# Designing a nanobody against MxaD, round by round

The starting design is a nanobody (VHH) that rests all three of its binding loops, the CDRs, on the MxaD protein from Methylobacillus. It covers one face of a target helix and the loops beside it.

Target sequence: MVSSGINVDKQLSVRESVVLEASASEVWATIGLFGDMAWHPALASTEIVHGEEGQPGAMRVLTLKGGGTIHETLTAWDGQEMTLSYSITESVLPVSDYSATLSIQRDGSRSRVLWVSQFNRKPPSDDQAAIEAITGVFQSGLAQLKAVFR

Starting nanobody: QVQLQESGGGLVQAGGSLRLSCAASGRSIILYGIGWFRQAPGKEREFVATINGLTGITYYTDSVKGRFTISRDNAKNTVYLQMNSLKPDDTAVYYCAAIDFLSGDYDDPDAYDYWGQGTQVTVSS

A model of the two together, with the target as the first chain:
Amino acid sequence: MVSSGINVDKQLSVRESVVLEASASEVWATIGLFGDMAWHPALASTEIVHGEEGQPGAMRVLTLKGGGTIHETLTAWDGQEMTLSYSITESVLPVSDYSATLSIQRDGSRSRVLWVSQFNRKPPSDDQAAIEAITGVFQSGLAQLKAVFR
Amino acid sequence: QVQLQESGGGLVQAGGSLRLSCAASGRSIILYGIGWFRQAPGKEREFVATINGLTGITYYTDSVKGRFTISRDNAKNTVYLQMNSLKPDDTAVYYCAAIDFLSGDYDDPDAYDYWGQGTQVTVSS
């Protein structure tokens, strides 16, 4: 059973998308690996520290080039629908109660990548700063995918 | 777009202290790495120190470690450079600058998108 994040009142959301000049299966081969986020330009490293690739309950540690770490748990993974969902368990990012889904929709011979999150701010940051931090993470990653799959 | 304004420069005797301020407006400093760079006459601009506005993680060039401390006050949207045990070699125009908080290029002046106008620090012997 895939768990949704309905237990916690999450007041903030960020939604970003990009259209890529590549097939959905080609893009999924790059972004569908929970243990490998080398495609994201802000990350110095990605490591699964518990569990197995593609299995809900797996945990990864992301190390940011700008400093600090993000610890995440895979909550859902579906290779046929080309979707994965995850939550943050510990992070330097100014967010709490964070969950997100990264998915690909076919768009003819192209692909639409959709990245959606729901969360609350983490004090002392305000709501706008939390939204802008997550927006920056999503936009920088999607811009890199656009450059690679052009 | 963030705007940056330095203050706190001046003339000080060797061994003395100064505190520089970098006041930011337009955007929150948590979205940036805020760095201090300095340029002496006839020399290239050099990295001094940086603080990541989000994480609070700091880096210093070797020649200032133990003497300079960079800090932030998110409520005032301001970064400070406390400069102790000043030497004549610290004489320069000091600039604050902002780079995206996700970037690892904290010591490369060409990676910084936003710059203040500079404040002069002069250390007399």
């Amino acid at each position: 059973m895939v768990s949704s994040g309905i237990n916690v009142d999450k007041q903030l959301s960020v939604r970003e998308s990009v259209v890529l000049e590549a097939s959905a299966s080609e893009v999924w081969a790059t972004i569908g690996l929970f243990g490998d986020m080398a495609w994201h330009p802000a990350l110095a490293s990605t490591e699964i520290v518990h569990g197995e690739e593609g299995q809900p309950g797996a945990m990864r540690v992301l190390t940011l080039k700008g400093g600090g770490t993000i610890h995440e748990t895979l909550t859902a993974w579906d290779g046929q629908e080309m979707t994965l969902s995850y939550s943050i368990t510990e992070s330097v990012l100014p967010v709490s109660d964070y969950s997100a889904t990264l998915s690909i929709q076919r768009d003819g011979s192209r692909s639409r990548v959709l990245w959606v999150s729901q969360f609350n701010r983490k004090p002392p940051s305000d709501d706008q700063a939390a939204i802008e931090a997550i927006t920056g993470v999503f936009q920088s990653g999607l811009a890199q995918l656009k450059a690679v799959f052009r | 777009q963030v705007q940056l304004q330095e203050s706190g420069g001046g003339l000080v005797q060797a061994g003395g202290s100064l505190r520089l301020s970098c006041a930011a407006s337009g955007r929150s400093i948590i979205l940036y790495g805020i760095g201090w760079f300095r340029q002496a006459p006839g020399k290239e601009r050099e990295f001094v120190a940086t603080i990541n506005g989000l994480t609070g993680i700091t880096y210093y060039t070797d020649s200032v470690k133990g003497r300079f401390t960079i800090s932030r006050d998110n409520a005032k949207n301001t970064v400070y450079l406390q400069m102790n045990s000043l030497k004549p070699d610290d004489t320069a125009v000091y600039y604050c600058a902002a780079i995206d908080f996700l970037s690892g290029d904290y010591d490369d002046p060409d990676a910084y998108d936003y710059w203040g106008q500079g404040t002069q620090v002069t250390v007399s012997s």

Every structure and every effect on binding described here is computed, not measured. Residues are numbered sequentially along each chain, without an antibody scheme.

In the nanobody's CDR1, I30 lies against target P94 and A129, and L31 against target E132 and A133. In CDR2, N52 hydrogen-bonds to the backbone of target G66, L54 covers target V92, L93 and P94, and T55 and I57 meet target V92 and G67 respectively. CDR3 sets F101 against target L93 and A133, and L102 against target A42 and V137. L102 also shares a backbone hydrogen bond with target G66.

Each round alters the baseline, meaning the best design so far, and is compared with it.

## Round 1

What does Y106->F, which removes a hydroxyl from CDR3, do to the design?

Predicted binding is about the same, and the baseline stands. Neither ring makes lasting contact with MxaD, so the hydroxyl probably has little to do there.

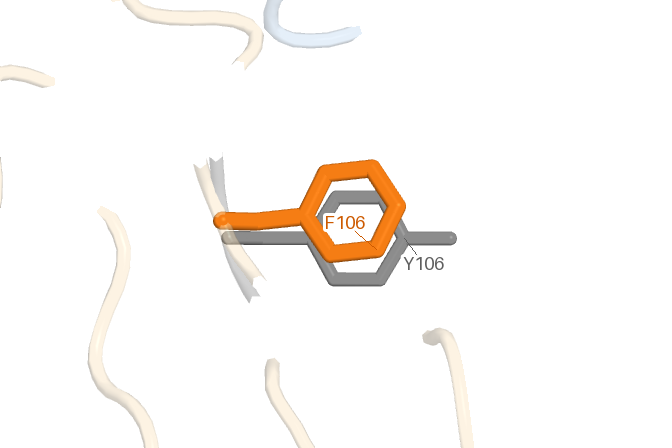
Y106->F, with the old side chain gray and the new one orange; target residues, blue in the close-ups, are too distant to appear here. Only one of the repeated predictions is pictured each time, with dashes for its possible hydrogen bonds; some don't hold up in repeat predictions, and the text doesn't count them.

## Round 2

How does the nanobody fare with N52->D/I57->V/S103->K/G104->N?

It is far less likely to bind, by the model, and the set is dropped. In CDR2, the substitutions alter the hydrogen-bond partner of target G66 and shorten the side chain on target G67. In CDR3, they enlarge residues that only graze target K65 and G66. The variant cannot be placed reliably on MxaD, and no single substitution can be blamed.

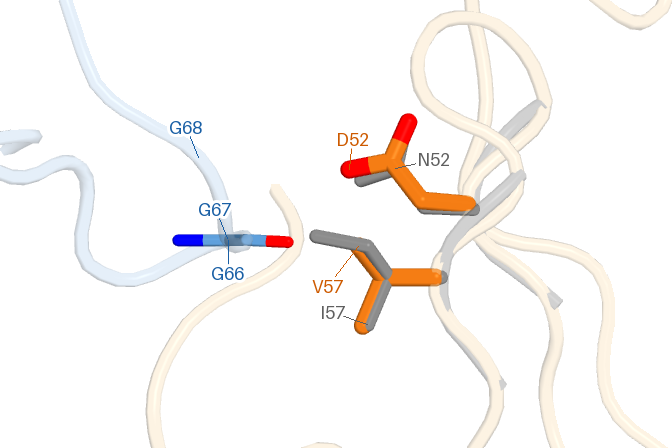
I57->V and N52->D, laid onto the baseline's pose beside target G66, G67 and G68.

## Round 3

What happens when G104->W swaps the smallest residue for the largest in CDR3?

Predicted affinity hardly moves, so glycine stays. Where glycine brushes target K65 and G66, tryptophan leans on K65, but the nanobody's L102 loses its backbone hydrogen bond to target G66. There appears to be room for bulk, and the gain and loss may cancel.

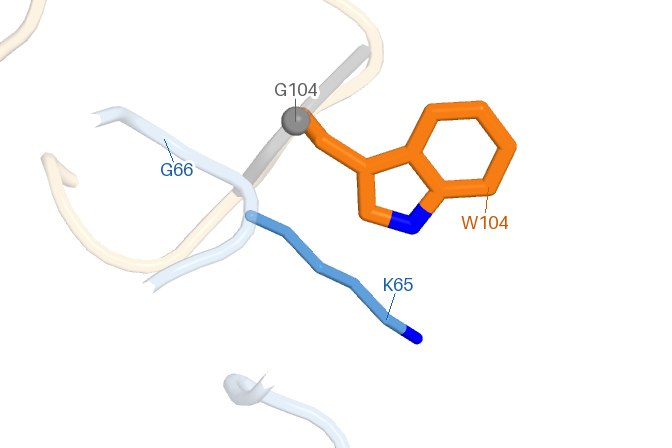
G104->W beside target K65 and G66.

## Round 4

What comes of putting a negative charge into CDR1 with L31->E?

Predicted binding is much weaker, and leucine is retained. It lies against E132 and A133 on the target helix, whereas the glutamate variant finds no dependable pose. A carboxylate here would plausibly lose water it needs while facing the like charge of target E132.

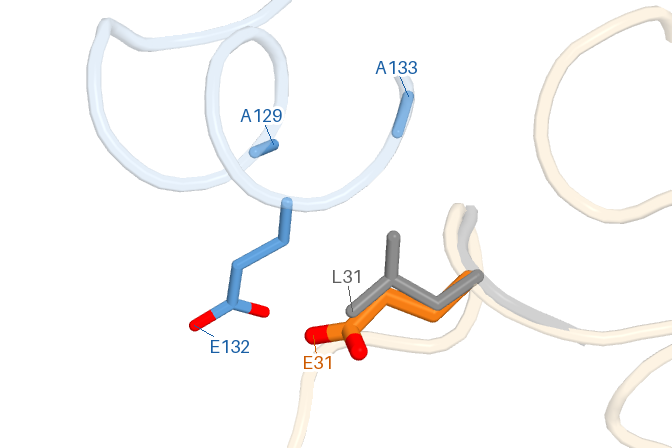
L31->E, overlaid on the baseline's pose with target A129, E132 and A133.

## Round 5

And what of a large aromatic residue at the same position, L31->W?

This too is a far poorer predicted binder, and it is discarded. Leucine's fit against target E132 and A133 gives way to an uncertain placement of the whole nanobody. Hydrophobicity alone seems insufficient: the broad, rigid ring may not fit against the helix.

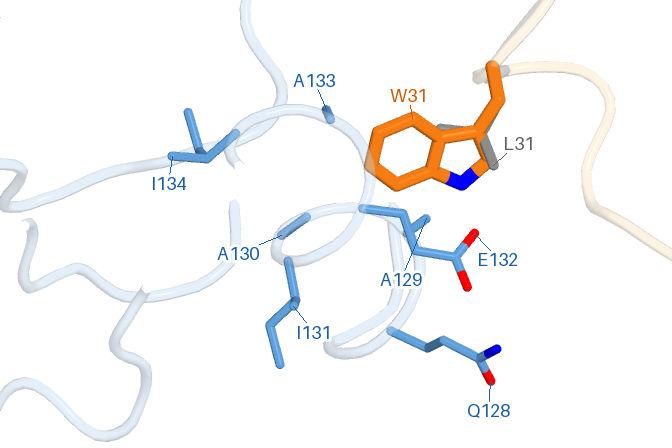
L31->W, laid onto the baseline's pose along target Q128 to I134.

## Round 6

How does the design respond to N52->T in CDR2?

Predicted affinity is higher, and this becomes the baseline. Asparagine hydrogen-bonds to the backbone of target G66, while threonine only skims that residue. The nanobody's I57 also leaves target G67.

These losses do not explain the gain. The short, branched threonine may suit the loop's shape better, and a hydrogen bond can be worth little when both partners must give up water to form it.

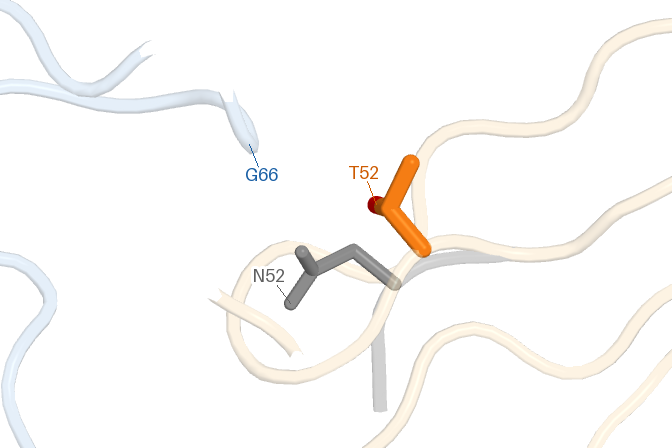
N52->T next to target G66.

## Round 7

What follows from R27->D/L54->Y/T55->D/S103->G, spread over all three CDRs?

The model makes binding far less likely, so the baseline holds. In that baseline, R27 of CDR1 forms a salt bridge with target E132, an attraction that aspartate would turn into repulsion. In CDR2, tyrosine adds bulk where L54 covers target V92, L93 and P94, and aspartate brings charge where T55 meets V92. S103 in CDR3 has only glancing contact with target K65 and G66.

No trustworthy pose emerges, and any of these substitutions could contribute.

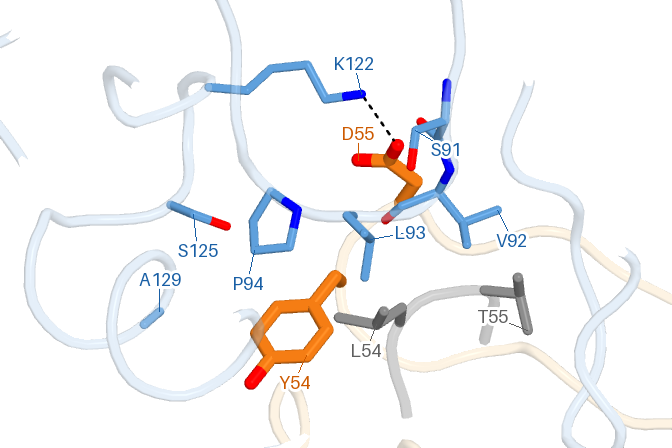
L54->Y and T55->D near target residues including V92, L93 and P94.

## Round 8

Where does G53->A/T55->V/I57->K/D113->Y take the design?

Predicted binding is stronger, and all four substitutions are carried forward. In CDR2, A53 just reaches target G66, and V55 keeps threonine's contact with target V92 using a wholly nonpolar side chain. Nanobody positions 57 and 113, the latter in CDR3, have no stable contact before or after.

Elsewhere, the nanobody's L31 gains target P94 and A129, and its F101 gains target V137. Meanwhile L54 lets go of target L93 and P94, and L102 loses its hydrogen bond to target G66. Closer packing on the helix may be the benefit, but no one substitution can take the credit.

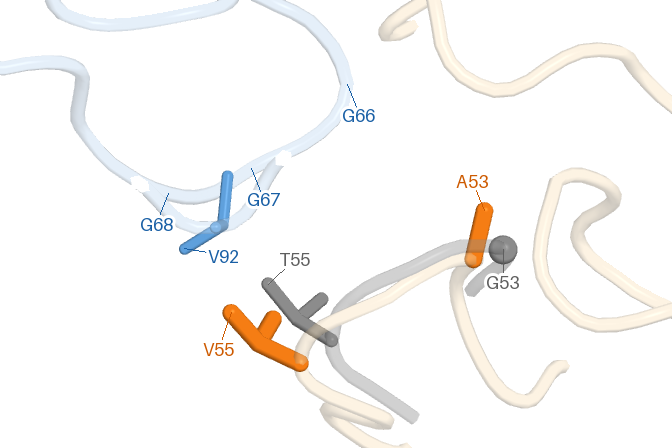
T55->V and G53->A with target G66, G67, G68 and V92.

## Round 9

What if a CDR1 substitution joins three returns to starting residues, in Y32->F/T52->N/V55->T/Y113->D?

Predicted affinity is much lower, and none is kept. F32 lacks tyrosine's faint contact with target E132, T55 still meets target V92, and position 113 stays out of contact. Both N52 and L102 regain hydrogen bonds to target G66, and I30 settles on target P94 and A129.

However, the nanobody's L31, F101 and L102 lose target P94, V137 and G136 respectively. That packing may matter more than the recovered bonds, though the substitutions' effects cannot be separated.

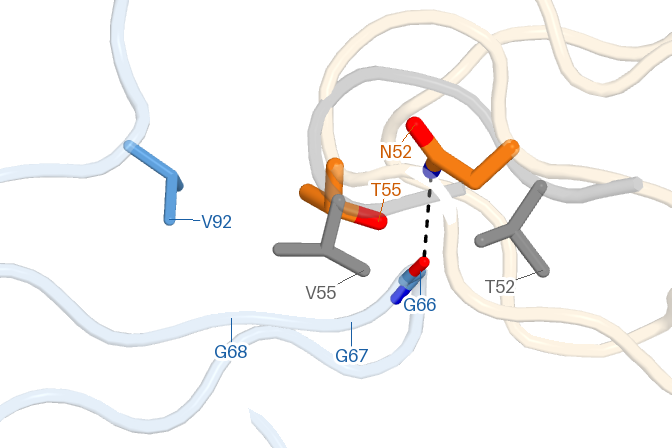
V55->T and T52->N with target G66, G67, G68 and V92.

## Round 10

Does a small addition to CDR1, G33->S, make a difference?

It gives a better predicted binder and a new baseline. Neither glycine nor serine has steady contact with MxaD, so the effect is probably indirect. The nanobody's V55 moves from target V92 to G67, and its L102 gains target V137. Serine allows fewer backbone shapes than glycine and may help position the loops.

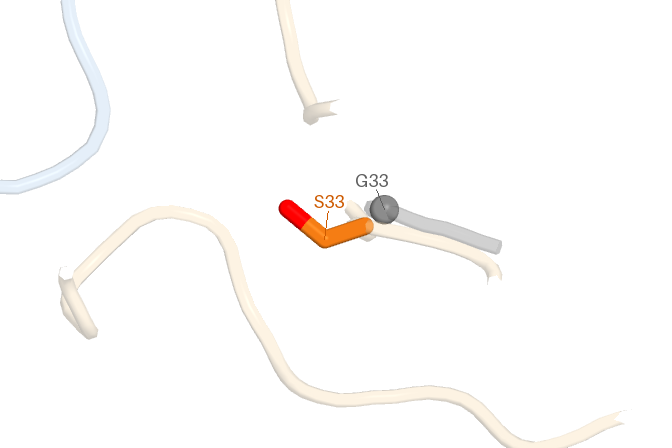
G33->S, with no target residue near enough to be drawn.

## Round 11

How does I29->L/T52->N/P109->A/Y113->D compare?

Predicted binding is far weaker, leaving the baseline in place. Position 29 in CDR1 and positions 109 and 113 in CDR3 make no lasting contact in either form. N52 again bonds to target G66 and V55 returns to target V92, but Y32 loses a hydrogen bond to target E132 and L102 slips off target V137.

Round 9 shares T52->N/Y113->D. Asparagine is a reasonable suspect because round 6 tests that position alone, but the other substitutions may add to the loss.

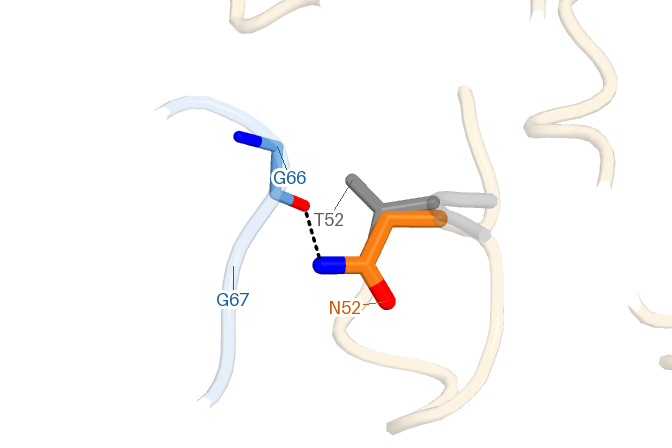
T52->N beside target G66 and G67.

## Round 12

What is the effect of F101->K, which trades a CDR3 ring for a charged chain?

The variant is much less likely to bind, by the model, and is set aside. Phenylalanine nestles among target L93, A133 and V137, while with lysine the complex has no convincing arrangement. Those nonpolar residues probably offer nothing to offset the cost of burying a charge.

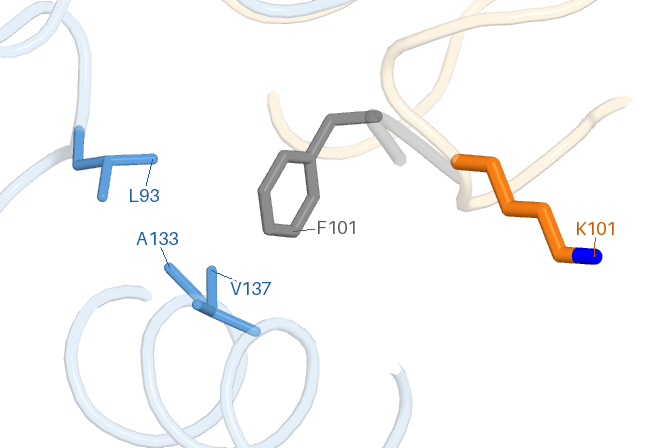
F101->K, overlaid on the baseline's pose with target L93, A133 and V137.

## Round 13

What about F101->M, which keeps the position nonpolar?

Predicted affinity is again far lower, so phenylalanine remains. Methionine holds on to target L93 and A133 but misses V137. In addition, the nanobody's L31 loses target P94 and its Y32 loses the bond to target E132, while V55 gains target V92. A slim, flexible chain apparently cannot fill this patch as the ring does.

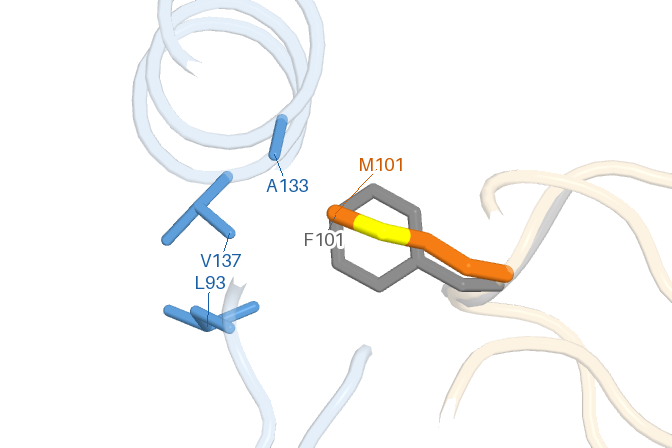
F101->M among target L93, A133 and V137.

## Round 14

How does CDR1 take a positive charge, with L31->R?

The result is a much poorer predicted binder, and it is not adopted. Leucine now contacts target P94, A129, E132 and A133. Arginine might seem a partner for that glutamate, yet the variant has no reliable pose. Together with rounds 4 and 5, this suggests a site that needs a nonpolar side chain of moderate size.

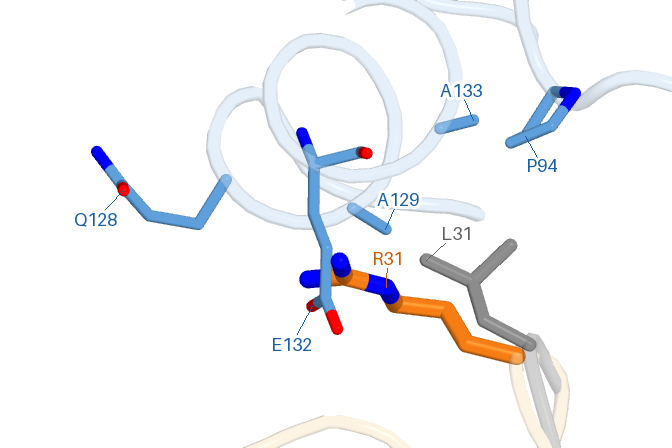
L31->R, laid onto the baseline's pose near target P94, Q128, A129, E132 and A133.

## Round 15

What happens when D100->L replaces a charge in CDR3 with a hydrophobic group?

Predicted binding weakens sharply, and aspartate stays. It has no steady target contact, whereas leucine reaches target G136. But the pose shifts: the nanobody's L31 loses target A129, Y32 loses its bond to target E132, and L102 loses target A42. Aspartate may support the loop's shape, or leucine may push the nanobody out of position.

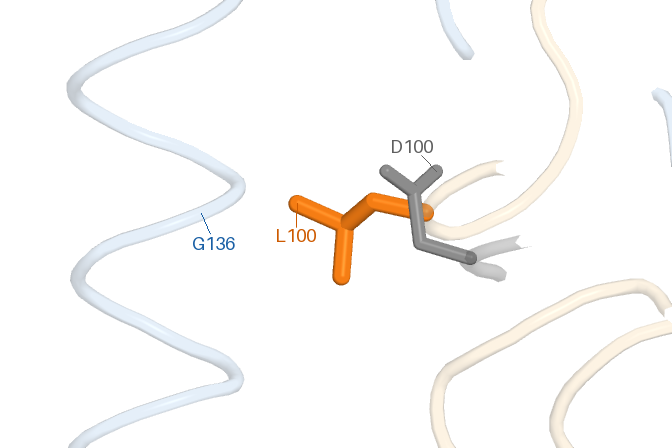
D100->L beside target G136.

## Round 16

What does an acidic side chain in CDR3, from G104->E, bring?

It brings far lower predicted affinity, and the baseline is unchanged. Glycine only grazes target K65 and G66, while glutamate rests against K65 with no salt bridge seen. The contacts do not explain the drop. Since an earlier baseline tolerates tryptophan here, charge seems a likelier cause than size, perhaps because CDR3 is already rich in aspartates.

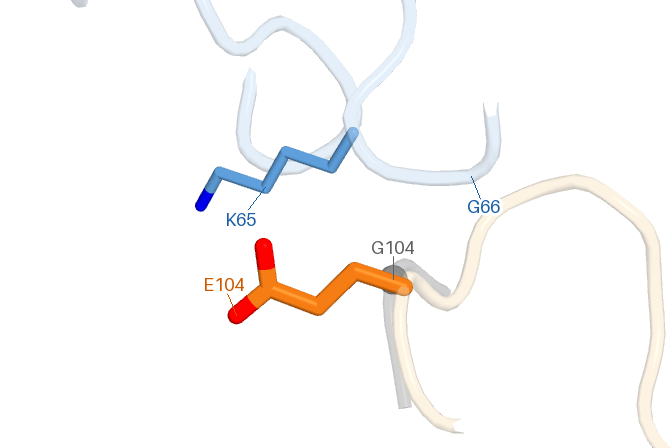
G104->E beside target K65 and G66.

## The final design and what MxaD wants

The best design is the one from round 10. It carries G33->S/N52->T/G53->A/T55->V/I57->K/D113->Y, has a confidently modelled interface, and is a far better predicted binder than the start.

Final nanobody: QVQLQESGGGLVQAGGSLRLSCAASGRSIILYSIGWFRQAPGKEREFVATITALVGKTYYTDSVKGRFTISRDNAKNTVYLQMNSLKPDDTAVYYCAAIDFLSGDYDDPDAYYYWGQGTQVTVSS

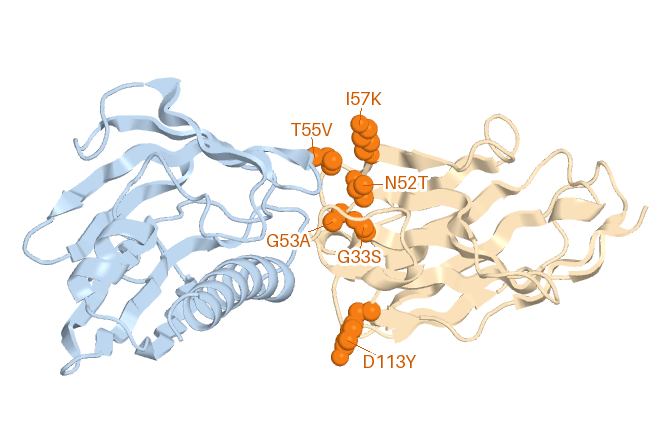
The whole final complex, with MxaD pale blue, the nanobody pale orange and side chains that differ from the start as orange spheres.

The predictions favor well-fitted nonpolar side chains on the target helix and its neighboring loops. They want leucine at nanobody position 31, against target P94, A129, E132 and A133, and phenylalanine at 101, against target L93, A133 and V137. The nanobody's L102, never substituted here, extends this surface over target A42, G136 and V137.

Around that core, the nanobody's R27 and Y32 give target E132 a salt bridge and a hydrogen bond, while its nonpolar L54 and V55 cover target V92 and G67. None of these four is tested alone. Single substitutions do support threonine over asparagine at 52 and serine over glycine at 33, although both have little or no contact with MxaD.

The predictions disfavor charge or great bulk at nanobody position 31, lysine or methionine at 101, leucine at 100 and glutamate at 104. They also suggest that a new contact or hydrogen bond is a poor trade when it comes with looser packing at the core.